Client: The target has a loop aspartate just past a short strand. How does a binder fit around it?

Consultant: This Streptomyces peptidase inhibitor is paired here with a helical minibinder. Every structure and binding verdict comes from prediction, not measurement.

Target: MKRVRALRTKVGLISGATVFAGLGLGVTAAPAQAAAYSCPSGSICFYTKDDGGGDRCAWDGDDKDWRNGAIKCSWSADKKVRSVYNNGTSGKAVVYYNDSDYKDRKGCTTKGKKGNLAGTYTLRSHKWVNGC

Starting binder: SKEELRKEYKEIMLEEIERLYEKLKGVPGVKKVRSIFWNYVDNHGGSLKEFYKRMKEVKKKLTPEQRKVLKIFYKALEKIYKELEKELKKV

A model of the two together, with the target as the first chain:
């Protein structure tokens, strides 16, 4: 869309980002909504709907409390997590917990794996681990 | 529409966060700062006032070294939020 290109020029984005952000020009400026399980490289992502849909939060590291601290997942107090994607680059798995401070383990997802959780949980912490 | 405009600017902001992350890859604290802004932008409607309020809270929770990295992302996103506010007045 010409509007998206004009906006990027206005805000002074780097030329490479403008051109490749325009890959799929006329369809999508960013790939996120064209594919389920959109997740930045290196991150663990959690989703409020099945199949990588709905609201999303992403982390590169551990988080002992999704509702407090410098990193917040704003929907985590009100919405259950239904799916997960480990798009990490370190080879580590991610364990996720119902309570803060890594309490009440609910599941674990290995590198490259994505899918719907066995249950639906109001998750509150997660940790990168060497293995499930 | 205003909703379309907010969605477009969210995409622009997420792209800028990733661009800065790649530029600063390896700098201590950059992963934490990436996660701070990525989650904020992906999940918030994006008023400049709310952005400033959140950033005041976040700064208190960071080390001086982390605040240096935060400042880089903060200034880039502030510019984009200011442009969004200008564009919203036209709709």
């Amino acid at each position: 869309m010409k509007r998206v290109r004009a906006l990027r020029t206005k805000v002074g984005l780097i030329s490479g980002a403008t051109v490749f952000a325009g890959l799929g020009l006329g369809v999508t400026a960013a790939p996120a909504q064209a594919a389920a399980y959109s997740c930045p490289s290196g991150s663990i992502c959690f989703y409020t709907k099945d199949d990588g849909g709905g609201d999303r939060c992403a982390w590169d590291g551990d988080d002992k409390d999704w509702r407090n601290g410098a990193i917040k997942c704003s929907w985590s107090a009100d919405k259950k997590v239904r799916s997960v994607y480990n798009n990490g680059t370190s080879g580590k798995a991610v364990v996720y917990y119902n309570d803060s401070d890594y309490k009440d383990r609910k599941g674990c997802t290995t590198k490259g794996k994505k899918g719907n959780l066995a249950g639906t949980y109001t998750l509150r912490s997660h940790k990168w681990v060497n293995g499930c | 529409s205003k909703e379309e405009l907010r969605k477009e600017y969210k995409e622009i902001m997420l792209e800028e966060i990733e661009r800065l992350y790649e530029k600063l890859k390896g700098v201590p604290g950059v992963k934490k700062v990436r996660s701070i802004f990525w989650n904020y932008v992906d999940n918030h409607g994006g008023s400049l006032k709310e952005f400033y309020k959140r950033m005041k809270e976040v700064k208190k929770k960071l080390t001086p070294e982390q605040r240096k990295v935060l400042k880089i992302f903060y200034k880039a996103l502030e510019k984009i939020y200011k442009e969004l506010e200008k564009e919203l007045k036209k709709v």

That aspartate is the target's Asp60. The binder's second helix lies along the target's Arg56 to Asp60, and its third meets the loop from Gly69 to Lys72. Each step mutates the template, the best binder so far.

Client: Take glutamate in place of Ile12, glycine in place of Lys31 and arginine in place of Glu83. Ile12 packs against the target's Leu7 and Arg8, Lys31 against Asp60, and Glu83 has no lasting contact. Would you expect destabilisation?

Consultant: No, the complex is predicted to be stabilised, so this becomes the template. Glu12 forms a salt bridge with the target's Arg3, though Arg83 lies near that positive charge too, and Gly31 only grazes Asp60. No single mutation can be credited.

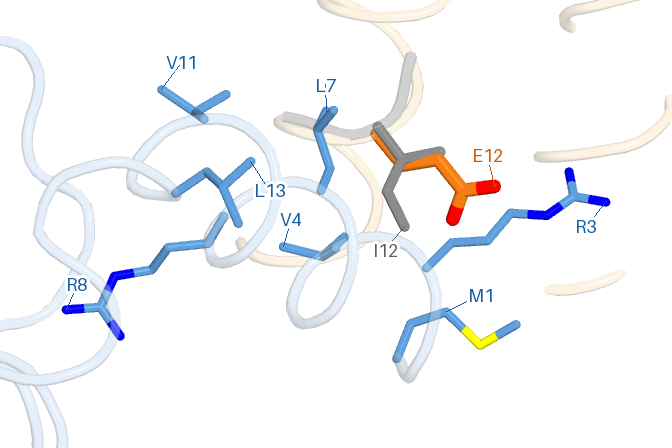
Glutamate in place of Ile12 near the target's Arg3, Leu7 and Arg8, with old side chain gray, new orange and target blue. Throughout, dashed lines are the polar contacts of just the one model drawn; only those that persist from model to model count as bonds in the text.

Client: Try arginine in place of Glu12, leucine in place of Arg34 and serine in place of Ile36. Glu12 pairs with Arg3, Arg34 bonds to the target's Asp60 and Ser41 backbone, and Ile36 rests on Ala70 and Ile71. How does binding compare?

Consultant: It is predicted to be far worse, with no reliable pose. Leucine cannot make arginine's polar bonds, which may contribute.

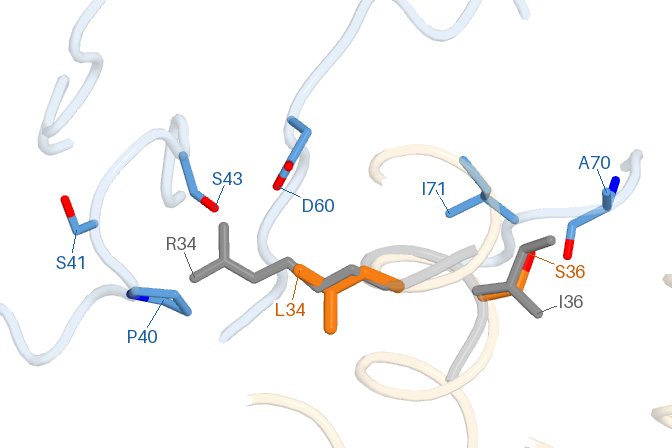
Leucine in place of Arg34 and serine in place of Ile36, overlaid on the earlier pose near the target's Ser41, Asp60 and Ile71.

Client: Consider leucine in place of Arg54, which hydrogen-bonds to the backbone of the target's Gly69 and Ala70, and threonine in place of Leu62, which brushes Ala70. Is the effect on affinity positive, negative or null?

Consultant: Negative, in the prediction. Neither new residue holds the target, and the binder shifts. Arg54's bonds probably outweigh its closeness to the target's positive Lys72.

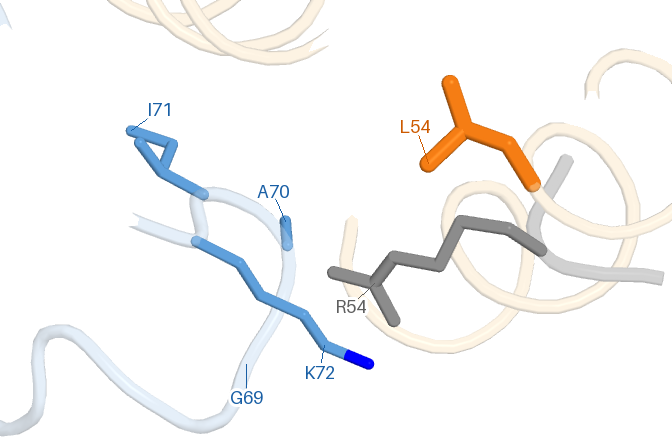
Leucine in place of Arg54 beside the target's Gly69 to Lys72.

Client: Now asparagine in place of Lys7, aspartate in place of Glu18 and glutamate in place of Arg34. The first two skim the target's Ala32 and Pro40 respectively; Arg34 pairs with Asp60. True or false: binding falls below the template's?

Consultant: True, predicted binding drops sharply, and no dependable pose emerges. Glu34 would plausibly repel Asp60.

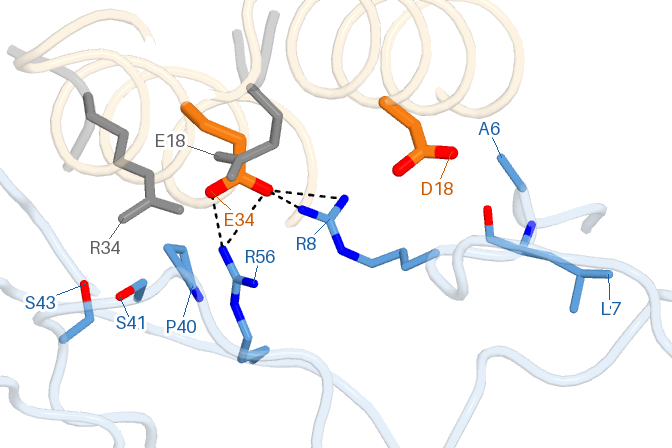
Glutamate in place of Arg34 and aspartate in place of Glu18, with the target's Pro40, Ser41 and Arg56.

Client: Would valine in place of Glu12, methionine in place of Ile36 and glutamate in place of Asp42 destabilise the complex? The old residues meet the target's Arg3, Ala70 with Ile71, and Arg56, respectively.

Consultant: No, computed stability is about the same, and the template stays. Val12 packs on the target's Val4, Leu7 and Arg8, while Met36 and Glu42 keep their predecessors' partners. The Arg3 bridge looks dispensable.

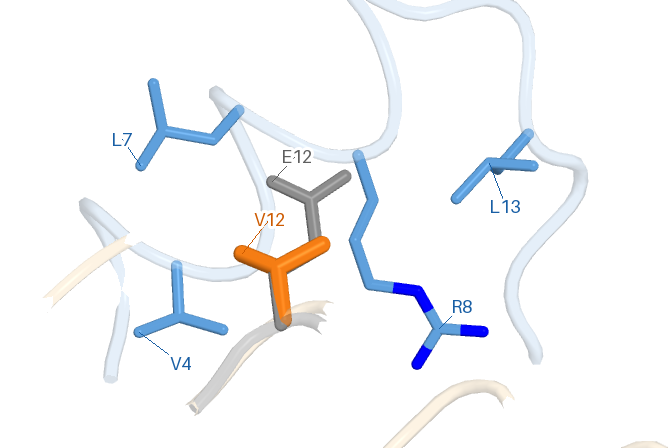
Valine in place of Glu12 near the target's Val4, Leu7 and Arg8, with the old binder overlaid on the new pose.

Client: How does binding compare with methionine in place of Lys7, threonine in place of Leu14 and tryptophan in place of Tyr21? These only skim the target's Ala32, Arg56 and Asp60, respectively.

Consultant: It is modelled as much worse. Trp21 brushes Ser41 and Asp60, the others lose touch, and the binder shifts, parting its Trp38 from the target's Ala58. Such faint contacts hardly explain the drop.

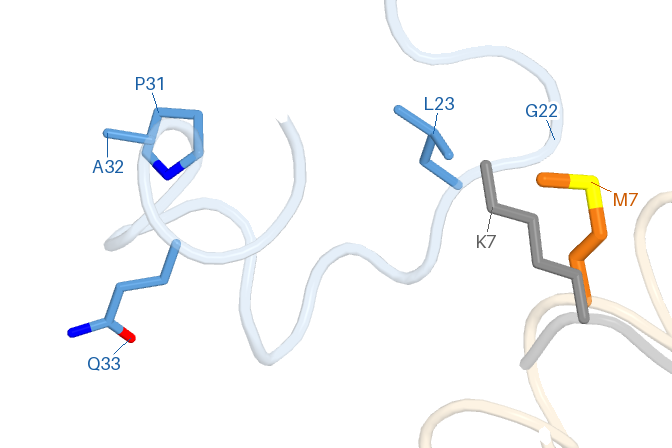
Methionine in place of Lys7 near the target's Ala32 and Gln33.

Client: What is the effect of alanine in place of Gly31, proline in place of Lys61 and leucine in place of Arg83? Gly31 grazes Asp60, Lys61 lies against Gly69 and Ala70, and Arg83 is near Arg3.

Consultant: Strongly negative, as computed. Ala31 packs on Asp60, but Pro61 and Leu83 lack steady contacts and the pose moves. Proline may distort the third helix.

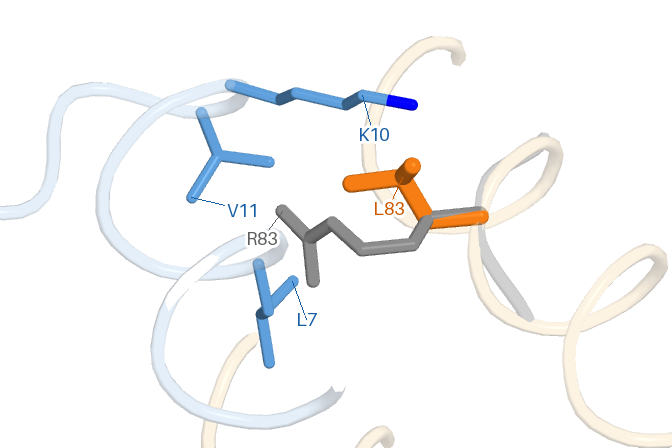
Leucine in place of Arg83 near the target's Leu7, Lys10 and Val11, with the old binder overlaid on the new pose.

Client: Take aspartate in place of Glu11, lysine in place of Tyr21 and threonine in place of Lys61. Glu11 brushes the target's Val4 and Ala32, Tyr21 brushes Asp60, and Lys61 covers Gly69 and Ala70. True or false: binding weakens?

Consultant: True, considerably, by prediction. Asp11 loses contact, Lys21 remains marginal, and Thr61 just reaches Ala70. Threonine may be too short to cover that loop.

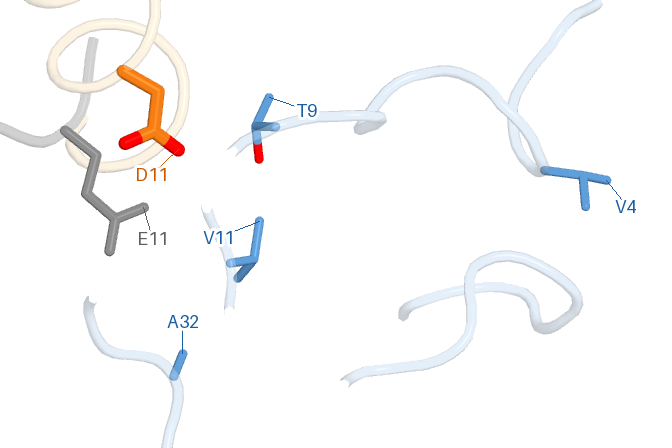
Aspartate in place of Glu11 near the target's Val4 and Ala32.

Client: Would lysine in place of both Gly31, beside Asp60, and Arg54, bonded to the Gly69 and Ala70 backbone, be destabilising?

Consultant: Yes, the modelled complex is greatly destabilised. Lys31 packs on Asp60, while Lys54 loses the backbone bonds yet remains near the target's Lys72. Positive charge alone seems no substitute for arginine's branched hydrogen-bonding tip.

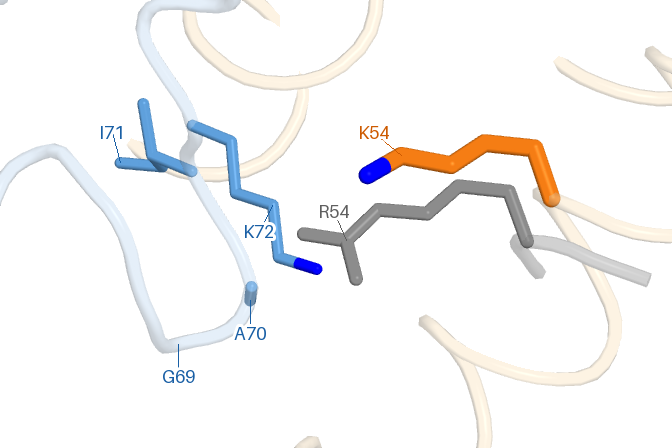
Lysine in place of Arg54 beside the target's Gly69, Ala70 and Lys72.

Client: With lysine in place of both Val58, which grazes the target's Ala70, and Arg83, near Arg3, how does the binder compare?

Consultant: Predicted binding is far poorer, without a trustworthy pose. A long, charged side chain may not fit against Ala70.

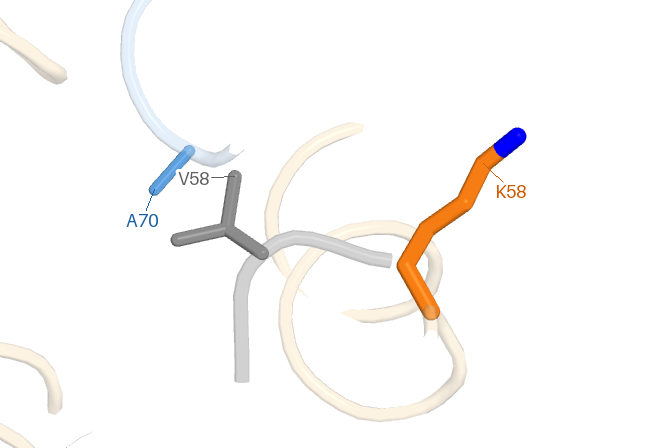
Lysine in place of Val58, overlaid on the earlier pose beside the target's Ala70.

Client: What effect comes from alanine in place of Ile36, which packs on Ala70 and Ile71, and leucine in place of Lys61, on Gly69 and Ala70?

Consultant: A positive one, in the prediction, making this the template. Leu61 keeps both partners, Ala36 recedes, and the binder's Lys32 settles onto Ile71. Uncharged leucine may suit these small residues better, though neither mutation is tested alone.

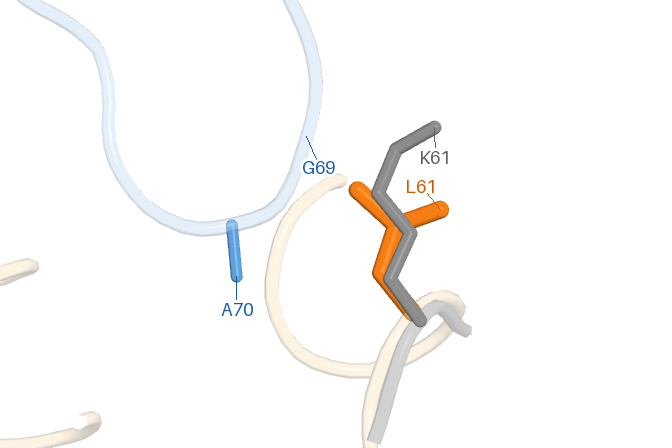
Leucine in place of Lys61 beside the target's Gly69 and Ala70.

Client: Try arginine in place of Lys7, alanine in place of Glu18 and alanine in place of Ser35. Lys7 is now free, Glu18 brushes Pro40, and Ser35 touches Ile71 and bonds to Asp60's backbone. True or false: binding declines?

Consultant: True, it is expected to bind less well. Arg7 and Ala18 make no lasting contact. Ala35 retains Ile71 but lacks the hydroxyl for that bond, a likely cost.

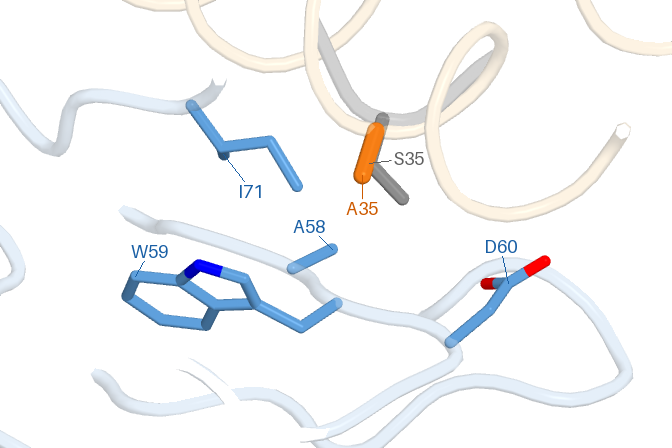
Alanine in place of Ser35 near the target's Asp60 and Ile71.

Client: Would histidine in place of Arg34, partner of Ser41 and Asp60, and isoleucine in place of Val58, against Ala70, destabilise the complex?

Consultant: Yes, the prediction is destabilisation. Ile58 keeps Ala70. His34 packs on Pro40 and hydrogen-bonds to Asp60, but losing the salt bridge and Ser41 bond probably matters more.

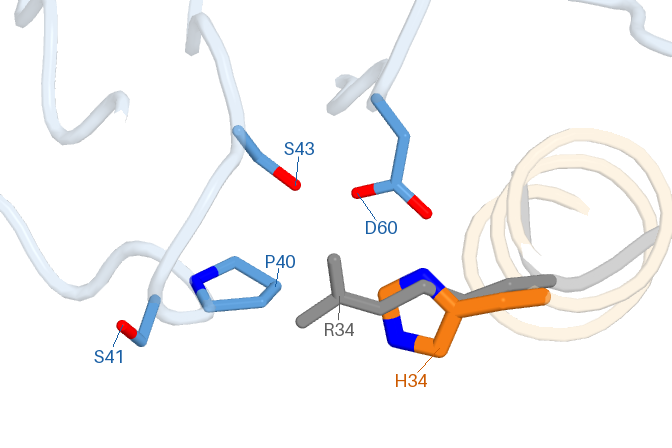
Histidine in place of Arg34 among the target's Pro40, Ser41 and Asp60.

Client: Consider phenylalanine in place of both Lys32 and Trp38, with arginine in place of Tyr52. Lys32 touches Ile71, Trp38 covers Pro40, Arg56 and Ala58, and Tyr52 has no steady partner. How does binding compare?

Consultant: It is computed to be better, so this becomes the template. Phe32 spans Ala70 and Ile71, Phe38 keeps tryptophan's partners, and Arg52 stays clear. The binder's Asn39 gains a bond to Lys72's backbone, perhaps through a snugger fit.

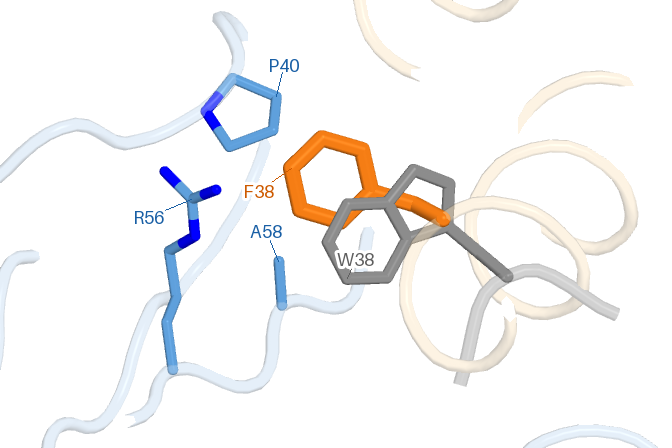
Phenylalanine in place of Trp38 against the target's Pro40, Arg56 and Ala58.

Client: What is the effect of glutamine in place of Glu12 and tyrosine in place of Arg83, both now without steady target contacts?

Consultant: Null, as predicted, so the template stays. Neither replacement engages the target, which probably explains it.

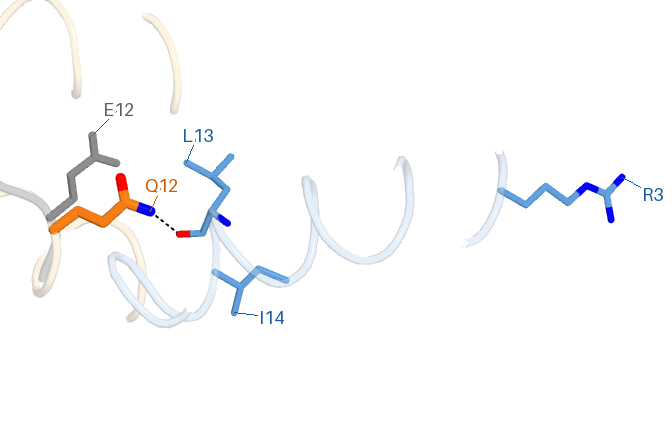
Glutamine in place of Glu12, with the target's Arg3, Leu13 and Ile14.

Client: Take proline in place of Glu11, glutamine in place of Arg34 and methionine in place of Arg54. Glu11 is free, Arg34 bonds to Ser41, Ser43 and Asp60, and Arg54 to Gly69 and Ala70. True or false: binding suffers?

Consultant: True, severely, in the model. The pose shifts, Pro11 stays clear, and Gln34 and Met54 merely graze the target. Losing both arginines' bonds is the likely cause, though proline may also disturb the first helix.

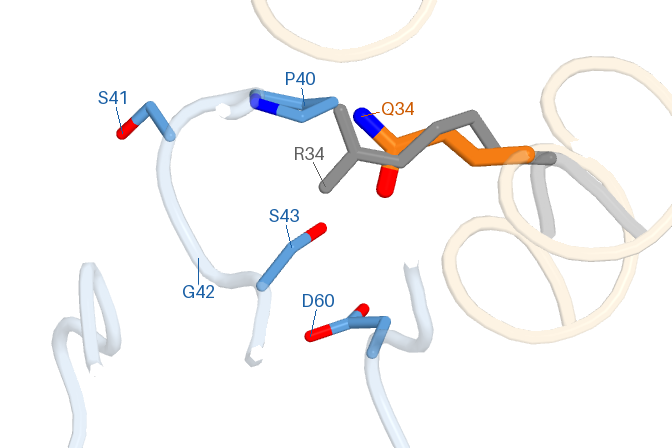
Glutamine in place of Arg34 near the target's Ser41, Ser43 and Asp60.

Client: Would lysine in place of Phe32, which spans Ala70 and Ile71, and tyrosine in place of the unengaged Glu87 be destabilising?

Consultant: No, predicted stability holds level, and the template stays. Lys32 keeps Ile71, and Tyr87 has no steady contact. This suggests the earlier gain owes more to Phe38 or Arg52 than to Phe32.

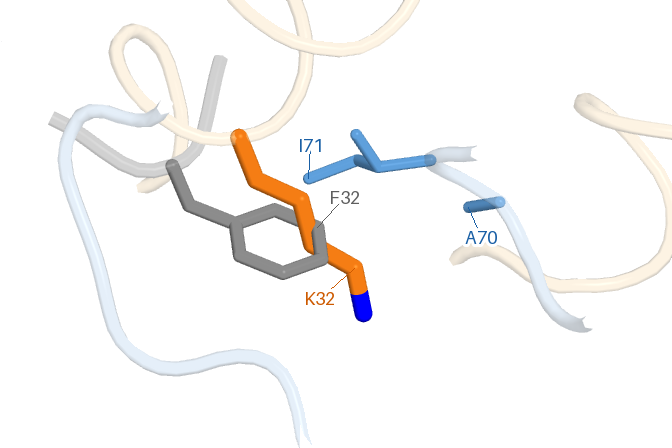
Lysine in place of Phe32 beside the target's Ala70 and Ile71.

Client: Which design comes out best?

Consultant: The one carrying Glu12, Gly31, Phe32, Ala36, Phe38, Arg52, Leu61 and Arg83. It has a confident modelled interface and is predicted to bind far better than the starting binder.

Final binder: SKEELRKEYKEEMLEEIERLYEKLKGVPGVGFVRSAFFNYVDNHGGSLKEFRKRMKEVKKLLTPEQRKVLKIFYKALEKIYKRLEKELKKV

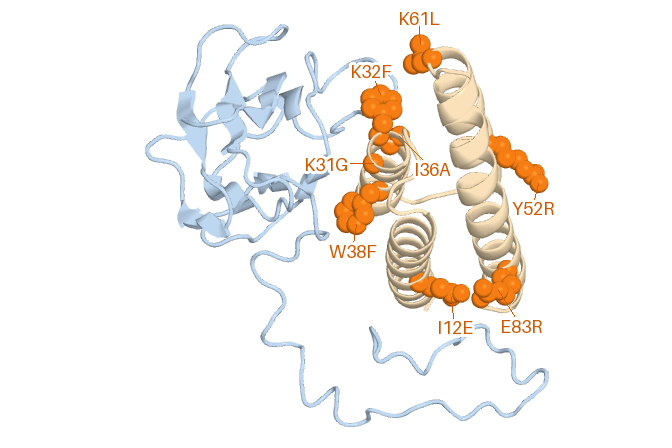
The final complex, with target pale blue, binder pale orange and side chains that differ from the start as orange spheres.

Client: What does this target want from a binder?

Consultant: The predictions favor arginine at binder position 34, for the target's Asp60 and Ser41, and at 54, for the Gly69 and Ala70 backbone. Every variant replacing either fares worse, although always alongside other mutations.

Between them, the favored design has serine at 35 for Asp60's backbone, an aromatic ring at 38 over Pro40 and Ala58, and an acid at 42 for Arg56. Its Asn39 and Asn43 also bond to the target's backbone but go untested. Valine at 58 and leucine at 61 cover the Ala70 loop, while positions 12, 32 and 36 allow some variety.

The predictions argue against an acid at 34, lysine at 58, a short side chain at 61 and proline within the helices.